User: The target is the molybdopterin synthase sulfur carrier subunit from Verrucomicrobiota.

Target sequence: MQITILYFAQLAELAGKTEEQRHVDSSSVEQLYHSLKEDYTFPHSFDAIQVAINHELTPEGRPLQDGDTLTFLPPMTGG

Starting nanobody, numbered sequentially: DVQLVESGGGLVQPGGSLRLSCAASESIFSGNFMAWYRQGPGEQRELVAVITDEGITFYADSVKGRFTISRDNAKNMVYLLMSNLRPEDTAVYYCNRLLAGPWGQGTQVTVSS

In silico complex, binder last:
């Protein structure tokens, strides 16, 4: 399936892009995040980020569908 | 230092509107994504809206189309305009940076006939 990924803040800096399309074989958001974390050296565990699918906050991380727009929102640093 | 102060809550009838305000310290607000959360009776705190530092917004399905998050970067303020309120919106509402603590006292919103 084909997924559009939007990156913000530190994740965009680490990925070197604000948008990316990927072909994925799994519908698991968590598996996709782990692959991206390895590729771009993202510092956050999956439990530490907020997921949105098609601009809707999805804390359960529902299974991906072809053509979904996936957003990872990183935590903001505390003082 | 005072870090977060939520205000604007109250008692309102179903279908009514309220505007919540959040005053945040510069260290919490500047350059950060801001969010509103709510915690209903006997429930876990849930994320209801996010606004990025550039003004891009995201909403939980339960409030999409009824709630509007906004920010005033000059005043370090975040707002939540709530319209068409329902009894299930009854909760203590909290403002913070996305996915971070500490928490303020919150502001109580009660929707009851």
């Amino acid at each position: 399936m084909q997924i559009t990924i939007l990156y913000f803040a530190q994740l965009a800096e680490l990925a070197g892009k604000t948008e990316e399309q990927r072909h994925v074989d799994s519908s698991s958001v968590e598996q996709l995040y782990h692959s991206l974390k390895e590729d771009y050296t993202f510092p956050h565990s999956f439990d530490a980020i907020q997921v949105a699918i098609n601009h809707e906050l999805t804390p359960e991380g529902r299974p991906l569908q072809d053509g979904d727009t996936l957003t990872f929102l990183p935590p903001m640093t505390g003082g | 230092d005072v870090q977060l102060v939520e205000s604007g809550g109250g008692l309102v009838q179903p279908g009514g509107s309220l505007r919540l305000s959040c005053a945040a310290s510069e260290s919490i607000f500047s350059g950060n994504f801001m969010a509103w959360y709510r915690q209903g009776p006997g429930e876990q705190r849930e994320l209801v809206a996010v606004i990025t530092d550039e003004g891009i917004t995201f909403y939980a399905d339960s409030v999409k189309g009824r709630f509007t998050i906004s920010r005033d970067n000059a005043k370090n303020m975040v707002y939540l305009l709530m319209s068409n309120l329902r009894p299930e919106d009854t909760a203590v509402y909290y403002c913070n940076r996305l996915l971070a603590g500490p928490w303020g006292q919150g502001t109580q919103v009660t929707v009851s006939s």

Reply: All structures and binding effects here are computed, not measured, and may be mistaken.

User: Is the mutant with arginine in place of Phe33 and aspartate in place of Arg97 an upgrade?

Reply: No, a large predicted downgrade, with no reliable bound structure. The nanobody's Phe33, in CDR1, lies against target Phe8, Ala9, Leu73 and Met76, while Arg97, in CDR3, touches target Met76 and Gly78 and hydrogen-bonds to the Thr77 backbone. Arginine probably suits that greasy patch poorly, and aspartate may be too short to replace Arg97. The starting nanobody remains the template, the design each mutant is built on and compared with.

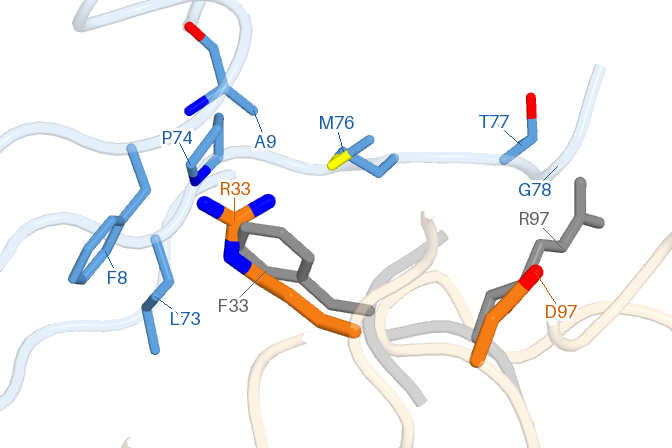
Arg33 and Asp97 near target Phe8, Leu73 and Met76, with old side chains gray, new ones orange and target residues blue. In every panel, a dashed line is a polar contact in that particular model; some don't hold up in repeat predictions, and the text doesn't count them.

User: With valine in place of Phe58 and isoleucine in place of Tyr59, is the expected effect on affinity positive, negative or null?

Reply: Strongly negative, and no convincing complex is predicted. In CDR2, Phe58 spans target Phe8, Ala52, His55, Leu57, Thr71 and Leu73, a surface valine is probably too small to cover. Tyr59 bonds backbone to backbone with target Leu57, which isoleucine could in principle also do. The template stays.

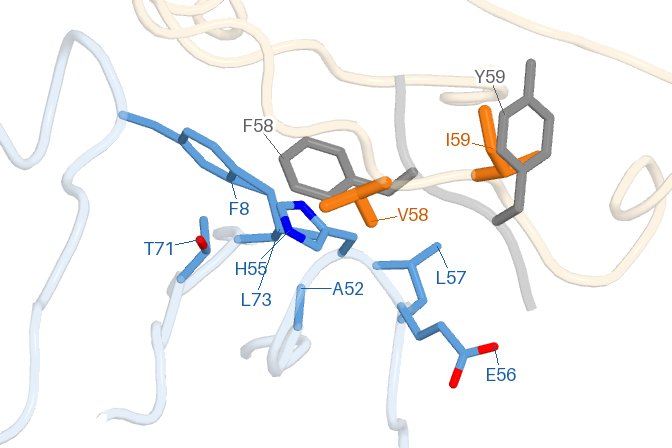
Val58 and Ile59 beside target Phe8, His55, Leu57 and Leu73.

User: Summarise the predicted binding consequence of arginine in place of both Tyr59 and Leu98.

Reply: Greatly reduced binding, with the docking left uncertain, so neither is kept. The template's Leu98, in CDR3, rests on target Leu73 and forms a backbone hydrogen bond with target Met76. Burying a charge there could be costly, though the change at 59 may also contribute.

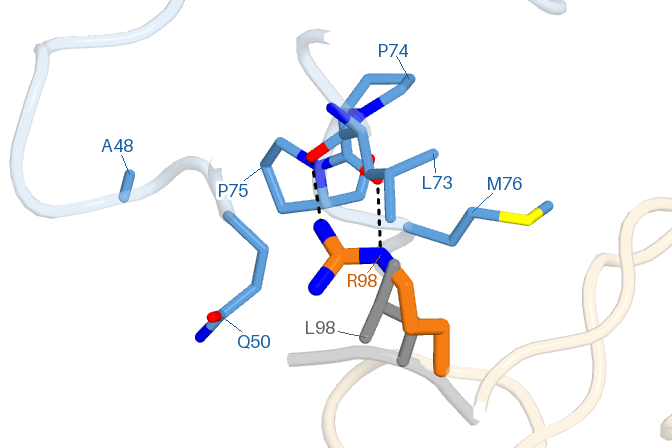
Arg98 near target Leu73, Pro74, Pro75 and Met76.

User: Glutamine in place of Gly31, aspartate in place of Asn32, leucine in place of Phe33 and serine in place of Tyr59: good idea or bad idea?

Reply: Bad idea; predicted binding drops, and the template stands. In CDR1, Gln31 only grazes target Met76, as glycine does, and Asp32 loses asparagine's close contact with it. Leu33 keeps target Leu73 and Met76 but gives up Phe8 and Ala9. Thinner packing may outweigh the backbone bond Ser59 adds to target His55.

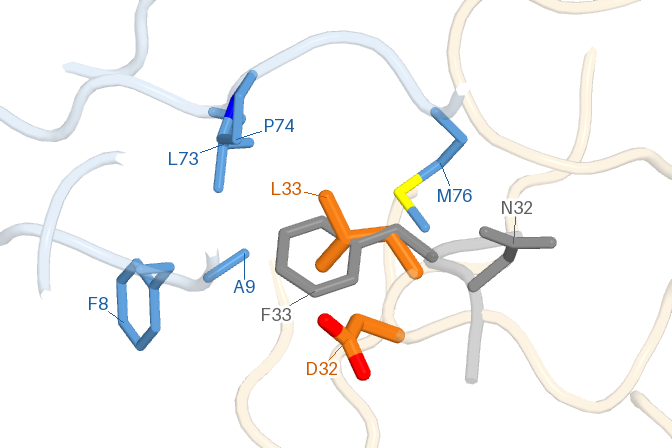
Leu33 and Asp32 near target Phe8, Ala9, Leu73 and Met76.

User: Do threonine in place of Phe58 and methionine in place of Leu98 impair binding?

Reply: Yes, predicted binding is severely impaired, and no dependable structure emerges. Methionine preserves the greasy character that meets target Leu73, so the likelier cause is small, polar threonine replacing a broad ring. Both are dropped.

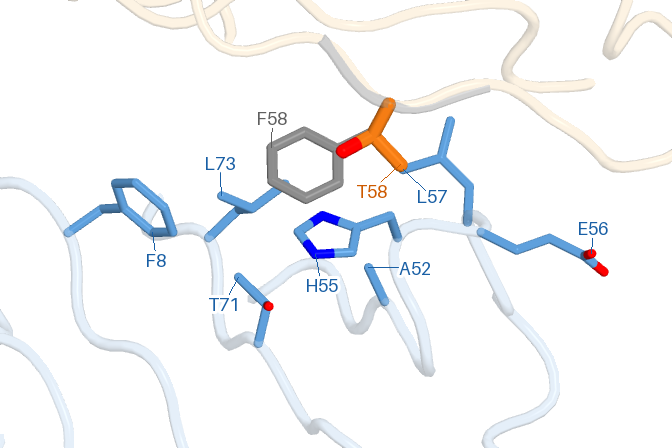
Thr58, laid onto the template's pose, near target Phe8, Ala52 and Leu57.

User: Is glycine in place of Asn32, with leucine in place of Phe58, an upgrade?

Reply: No, a steep predicted downgrade with an unresolved binding mode, so the template holds. Glycine removes the side chain that meets target Met76. Leucine is hydrophobic but lacks phenylalanine's flat face, so shape may matter at 58 as well as greasiness.

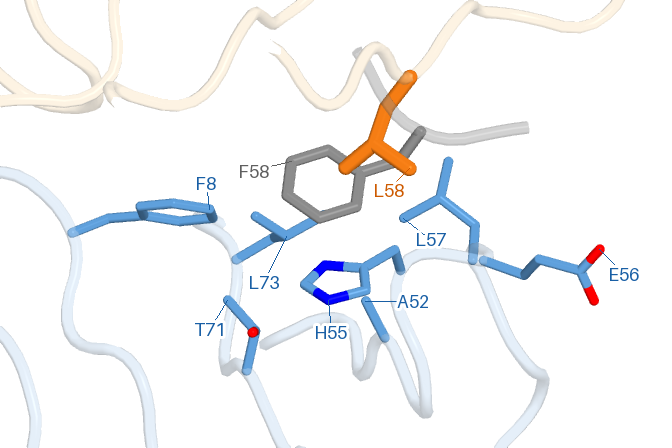
Leu58 among target Phe8, Ala52, Leu57 and Leu73.

User: Is the effect of valine in place of Asn32 and asparagine in place of Phe58 positive, negative or null?

Reply: Heavily negative in the prediction, which cannot place the nanobody reliably. Valine could plausibly sit against target Met76, but asparagine brings a polar amide to the largely nonpolar surface under Phe58. Neither carries forward.

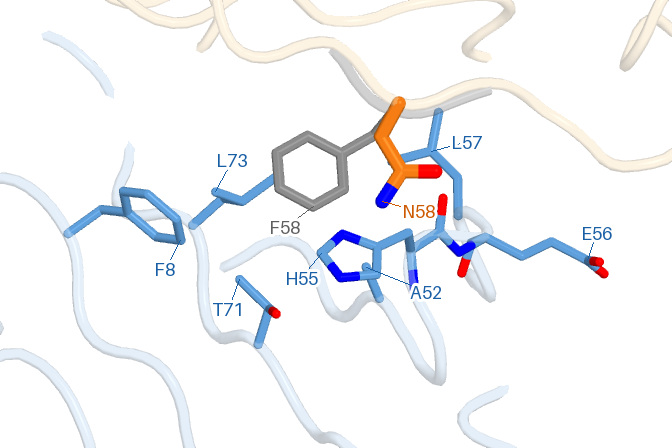
Asn58, overlaid on the template's pose, near target Phe8, Leu57 and Leu73.

User: Summarise the consequence of leucine in place of Phe33, valine in place of both Glu54 and Ile56, and glutamate in place of Gly101.

Reply: Enhanced predicted binding, and this mutant becomes the template. Val54 and Val56, in CDR2, both settle against target Phe8, where their predecessors have no lasting contact. Leu33 keeps only target Leu73, and position 101, in CDR3, has no stable contact before or after. The nanobody's Val50 gains target Leu73 and Tyr59 adds a backbone bond to target His55, while Leu98 loses its bond to target Met76 and Leu99 leaves target Gln50. The valines may supply the Phe8 coverage that Leu33 gives up, but no change is tested alone.

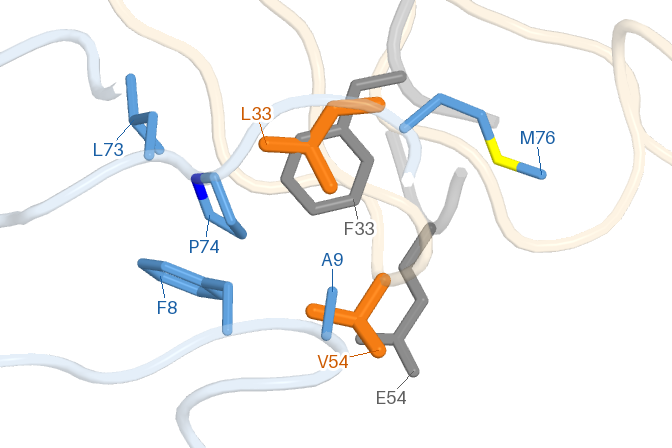
Leu33 and Val54 near target Phe8, Ala9 and Leu73.

User: Proline in place of Arg97: good idea or bad idea for binding?

Reply: Good idea; predicted affinity rises, making this the template. Arginine here only leans on target Met76. Proline keeps that contact and adds a backbone hydrogen bond to it, perhaps because its ring holds CDR3 in a suitable shape. The nanobody's Ile28, Asp53 and Leu98 gain target Met76, Ala9 and Pro75 respectively, although Tyr59 loses its bond to target His55 and Leu99 leaves target Ile49. This gain belongs to a single change.

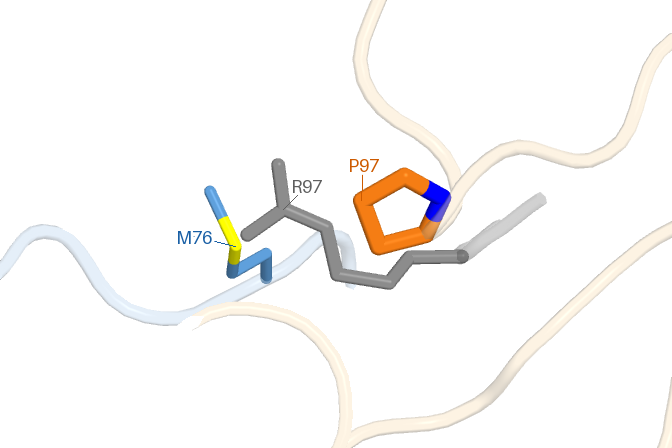
Pro97 beside target Met76.

User: Do tyrosine in place of Val50 and valine in place of Thr52 impair binding?

Reply: Yes, drastically in the prediction, which finds no credible complex. Both sit in CDR2, Val50 against target Leu57 and Leu73, and Thr52 against target Phe8. Tyrosine may overfill the first site, while valine removes a hydroxyl at the second. The template is retained.

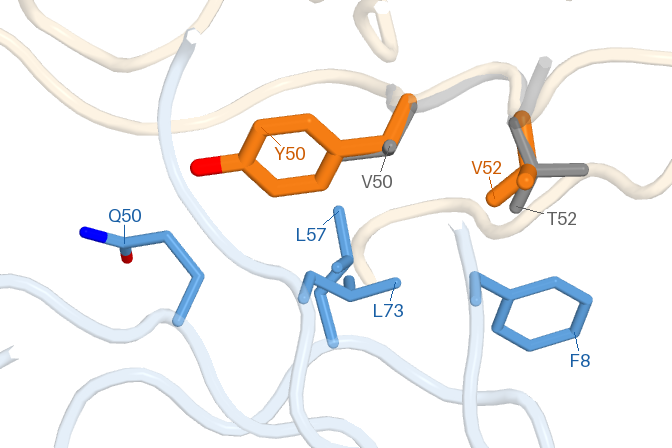
Tyr50 and Val52, laid onto the template's pose, near target Phe8, Leu57 and Leu73.

User: Is glutamate in place of Val56, with tryptophan in place of Phe58, an upgrade?

Reply: No, a major predicted downgrade without a trustworthy structure, so both are discarded. Glutamate puts a charge where valine meets target Phe8, and tryptophan may be too bulky for the space phenylalanine fills.

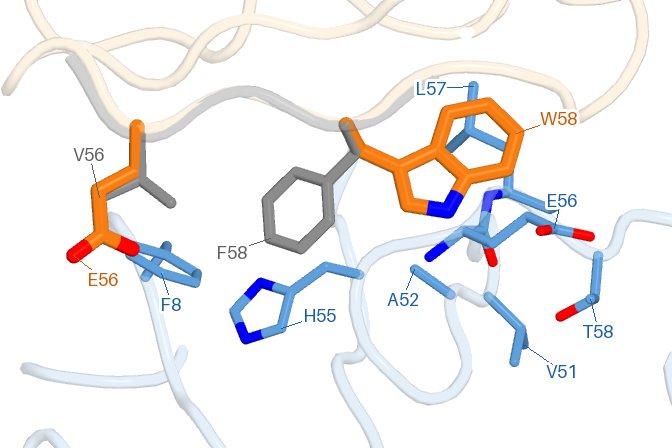
Trp58 and Glu56, overlaid on the template's pose, near target Phe8, His55 and Leu57.

User: Take alanine in place of Ser27, asparagine in place of Thr52, phenylalanine in place of Tyr59 and valine in place of Leu99. Positive, negative or null?

Reply: Sharply negative in the prediction, with no settled binding mode, and the template stays. Ser27, in CDR1, only brushes target Met76, Tyr59 binds target Leu57 through its backbone, and Leu99 has no persistent contact. That makes asparagine a suspect, since it alters the side chain against target Phe8, but the cause is not isolated.

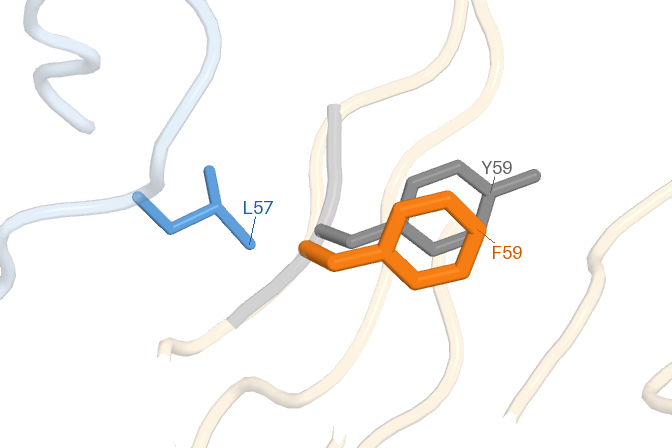
Phe59 beside target Leu57.

User: Summarise the consequence of serine in place of Thr52 and phenylalanine in place of Tyr59.

Reply: Enhanced binding is predicted, and the template takes both. Ser52 still touches target Phe8. Phe59 keeps the backbone bond to target Leu57 and adds one to His55, while the nanobody's Asp53 gains a hydrogen bond to the target's Ala9 backbone. CDR2 may be seating more closely. Phe59 is evidently tolerated, so it is unlikely to explain the previous mutant by itself.

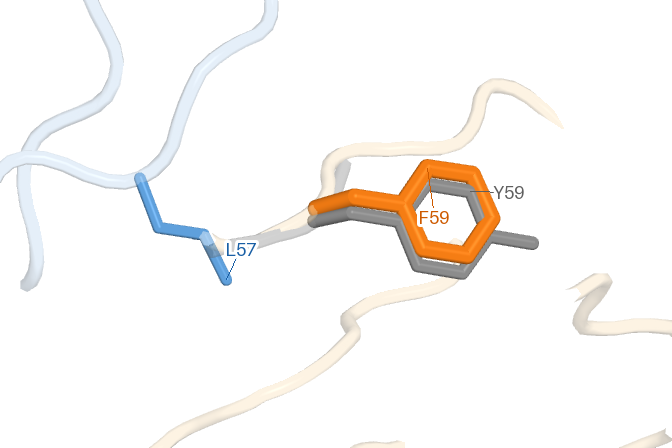
Phe59 next to target Leu57.

User: Proline in place of Val50 and tyrosine in place of Leu99: good idea or bad idea?

Reply: Bad idea; predicted binding plunges and the docking becomes unreliable. Proline could distort the strand that presents Val50 to target Leu57 and Leu73. Tyrosine might crowd target Met76, which Leu99 touches in this template. Neither is adopted.

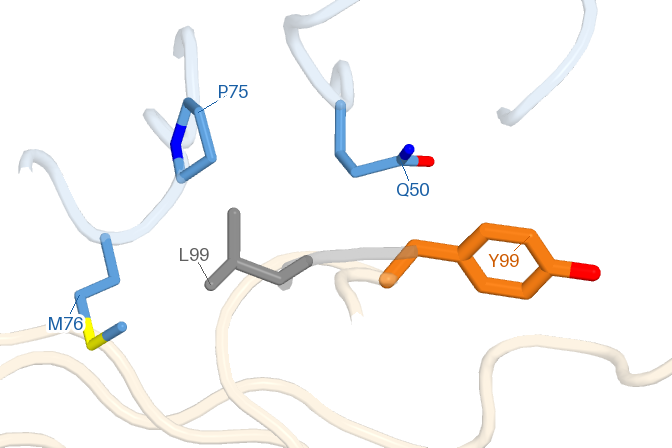
Tyr99, laid onto the template's pose, near target Gln50, Pro75 and Met76.

User: Do threonine in place of Ser52 and serine in place of Leu99 impair binding?

Reply: No, predicted binding improves, and this is now the template. The restored Thr52 still meets target Phe8, and Ser99 touches target Met76 as leucine does. Meanwhile, the nanobody's Asp53 and Phe59 lose their bonds to target Ala9 and His55, and Leu98 leaves target Pro75. The contacts do not explain the gain.

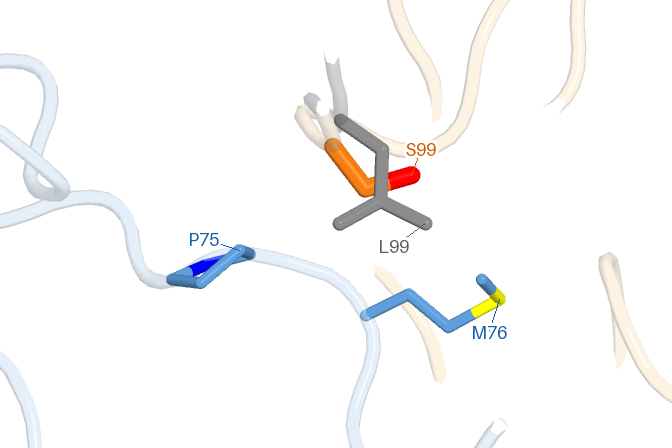
Ser99 near target Pro75 and Met76.

User: Is alanine in place of Ser27 an upgrade?

Reply: No, more of a sidegrade in the prediction, so the template keeps serine. Either residue merely skims target Met76, which suggests the hydroxyl contributes little at this edge of the interface.

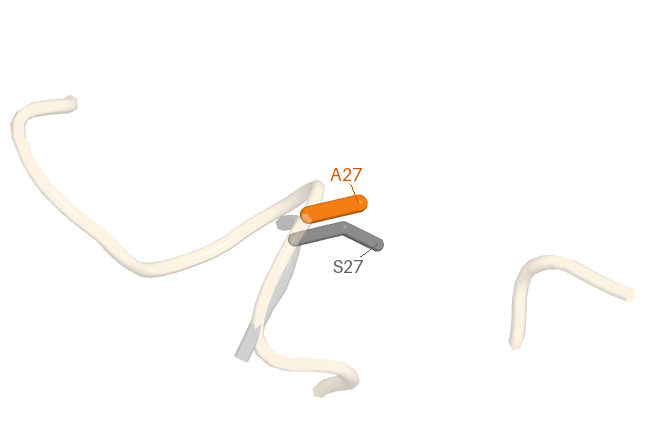
Ala27, with no target residue close enough to be drawn.

User: What about isoleucine in place of Leu33, leucine in place of Asp53, tyrosine in place of Thr57 and leucine in place of Pro102: positive, negative or null?

Reply: Strongly negative as modelled, and the nanobody shifts on the target. Ile33 keeps target Pro74 but loses Leu73, and Leu53 loses aspartate's contact with target Ala9. Tyr57, in CDR2, only grazes target His55, like threonine, and Leu102, in CDR3, gives up proline's faint touch on target Met76. Isoleucine's branching may fit poorly, but the shift obscures the cause. The template is unchanged.

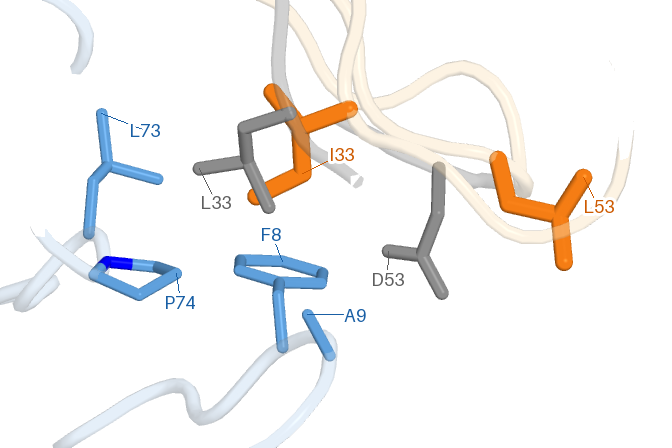
Ile33 and Leu53 near target Phe8, Ala9, Leu73 and Pro74.

User: Summarise the consequence of tryptophan in place of Phe58 and threonine in place of Leu98.

Reply: Much reduced predicted binding, with no well-defined complex, so neither is kept. Tryptophan again may overfill the site around target Ala52 and Leu57, and threonine offers less hydrophobic surface than Leu98 to target Leu73 and Pro74.

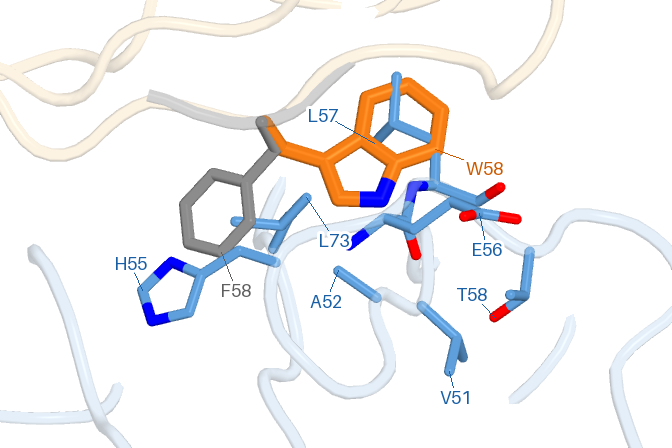
Trp58, overlaid on the template's pose, near target Ala52, His55, Leu57 and Leu73.

User: Isoleucine in place of Val54: good idea or bad idea?

Reply: Neither, really. Predicted binding holds about steady, and valine stays. Both branched side chains rest on target Phe8, and the extra carbon appears to add little.

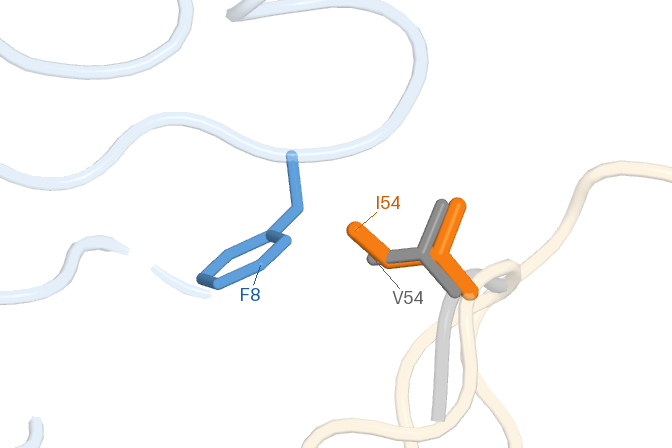
Ile54 beside target Phe8.

User: Which design comes out best, and what does this target want from a binder?

Reply: The best carries Leu33, Val54, Val56, Phe59, Pro97, Ser99 and Glu101. It is predicted to bind far better than the start, with a confidently modelled interface.

Its sequence is: DVQLVESGGGLVQPGGSLRLSCAASESIFSGNLMAWYRQGPGEQRELVAVITDVGVTFFADSVKGRFTISRDNAKNMVYLLMSNLRPEDTAVYYCNPLSAEPWGQGTQVTVSS

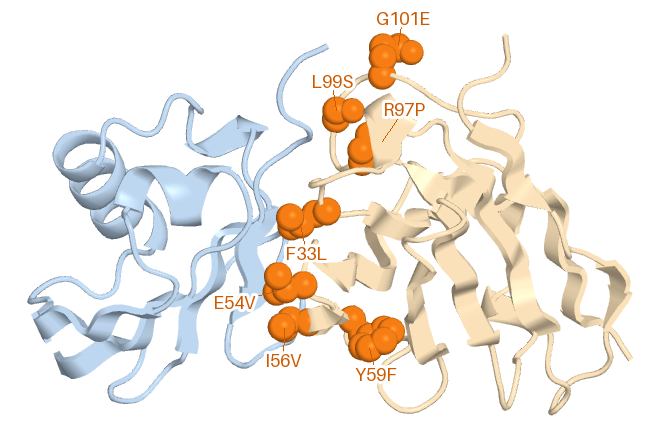
The final complex, with the target pale blue, the nanobody pale orange and side chains that differ from the start as orange spheres.

The predictions favor close, mostly hydrophobic coverage of target Phe8, Leu57, Leu73 and Met76. The nanobody's Phe58 appears central: every mutant replacing it fares far worse, though each also carries another change. Around target Phe8, the favored side chains are compact, with threonine or serine at 52, valine or isoleucine at 54 and valine at 56. Val50, Leu33 and Leu98 cover target Leu73, while Pro97, Ile28, Asn32 and Ser99 gather around target Met76.

Backbone hydrogen bonds join nanobody Phe59 to target Leu57 and Pro97 to target Met76. In the framework, Leu47 meets target Gln50 and Leu57, and Lys64 forms a salt bridge with target Glu56, though neither position is varied.

The predictions disfavor mutants that resize Phe58, put charges at nanobody positions 33, 56 or 98, or place tyrosine or proline at 50. Those warnings come from combined changes, so they are less certain than the predicted benefit of proline at 97.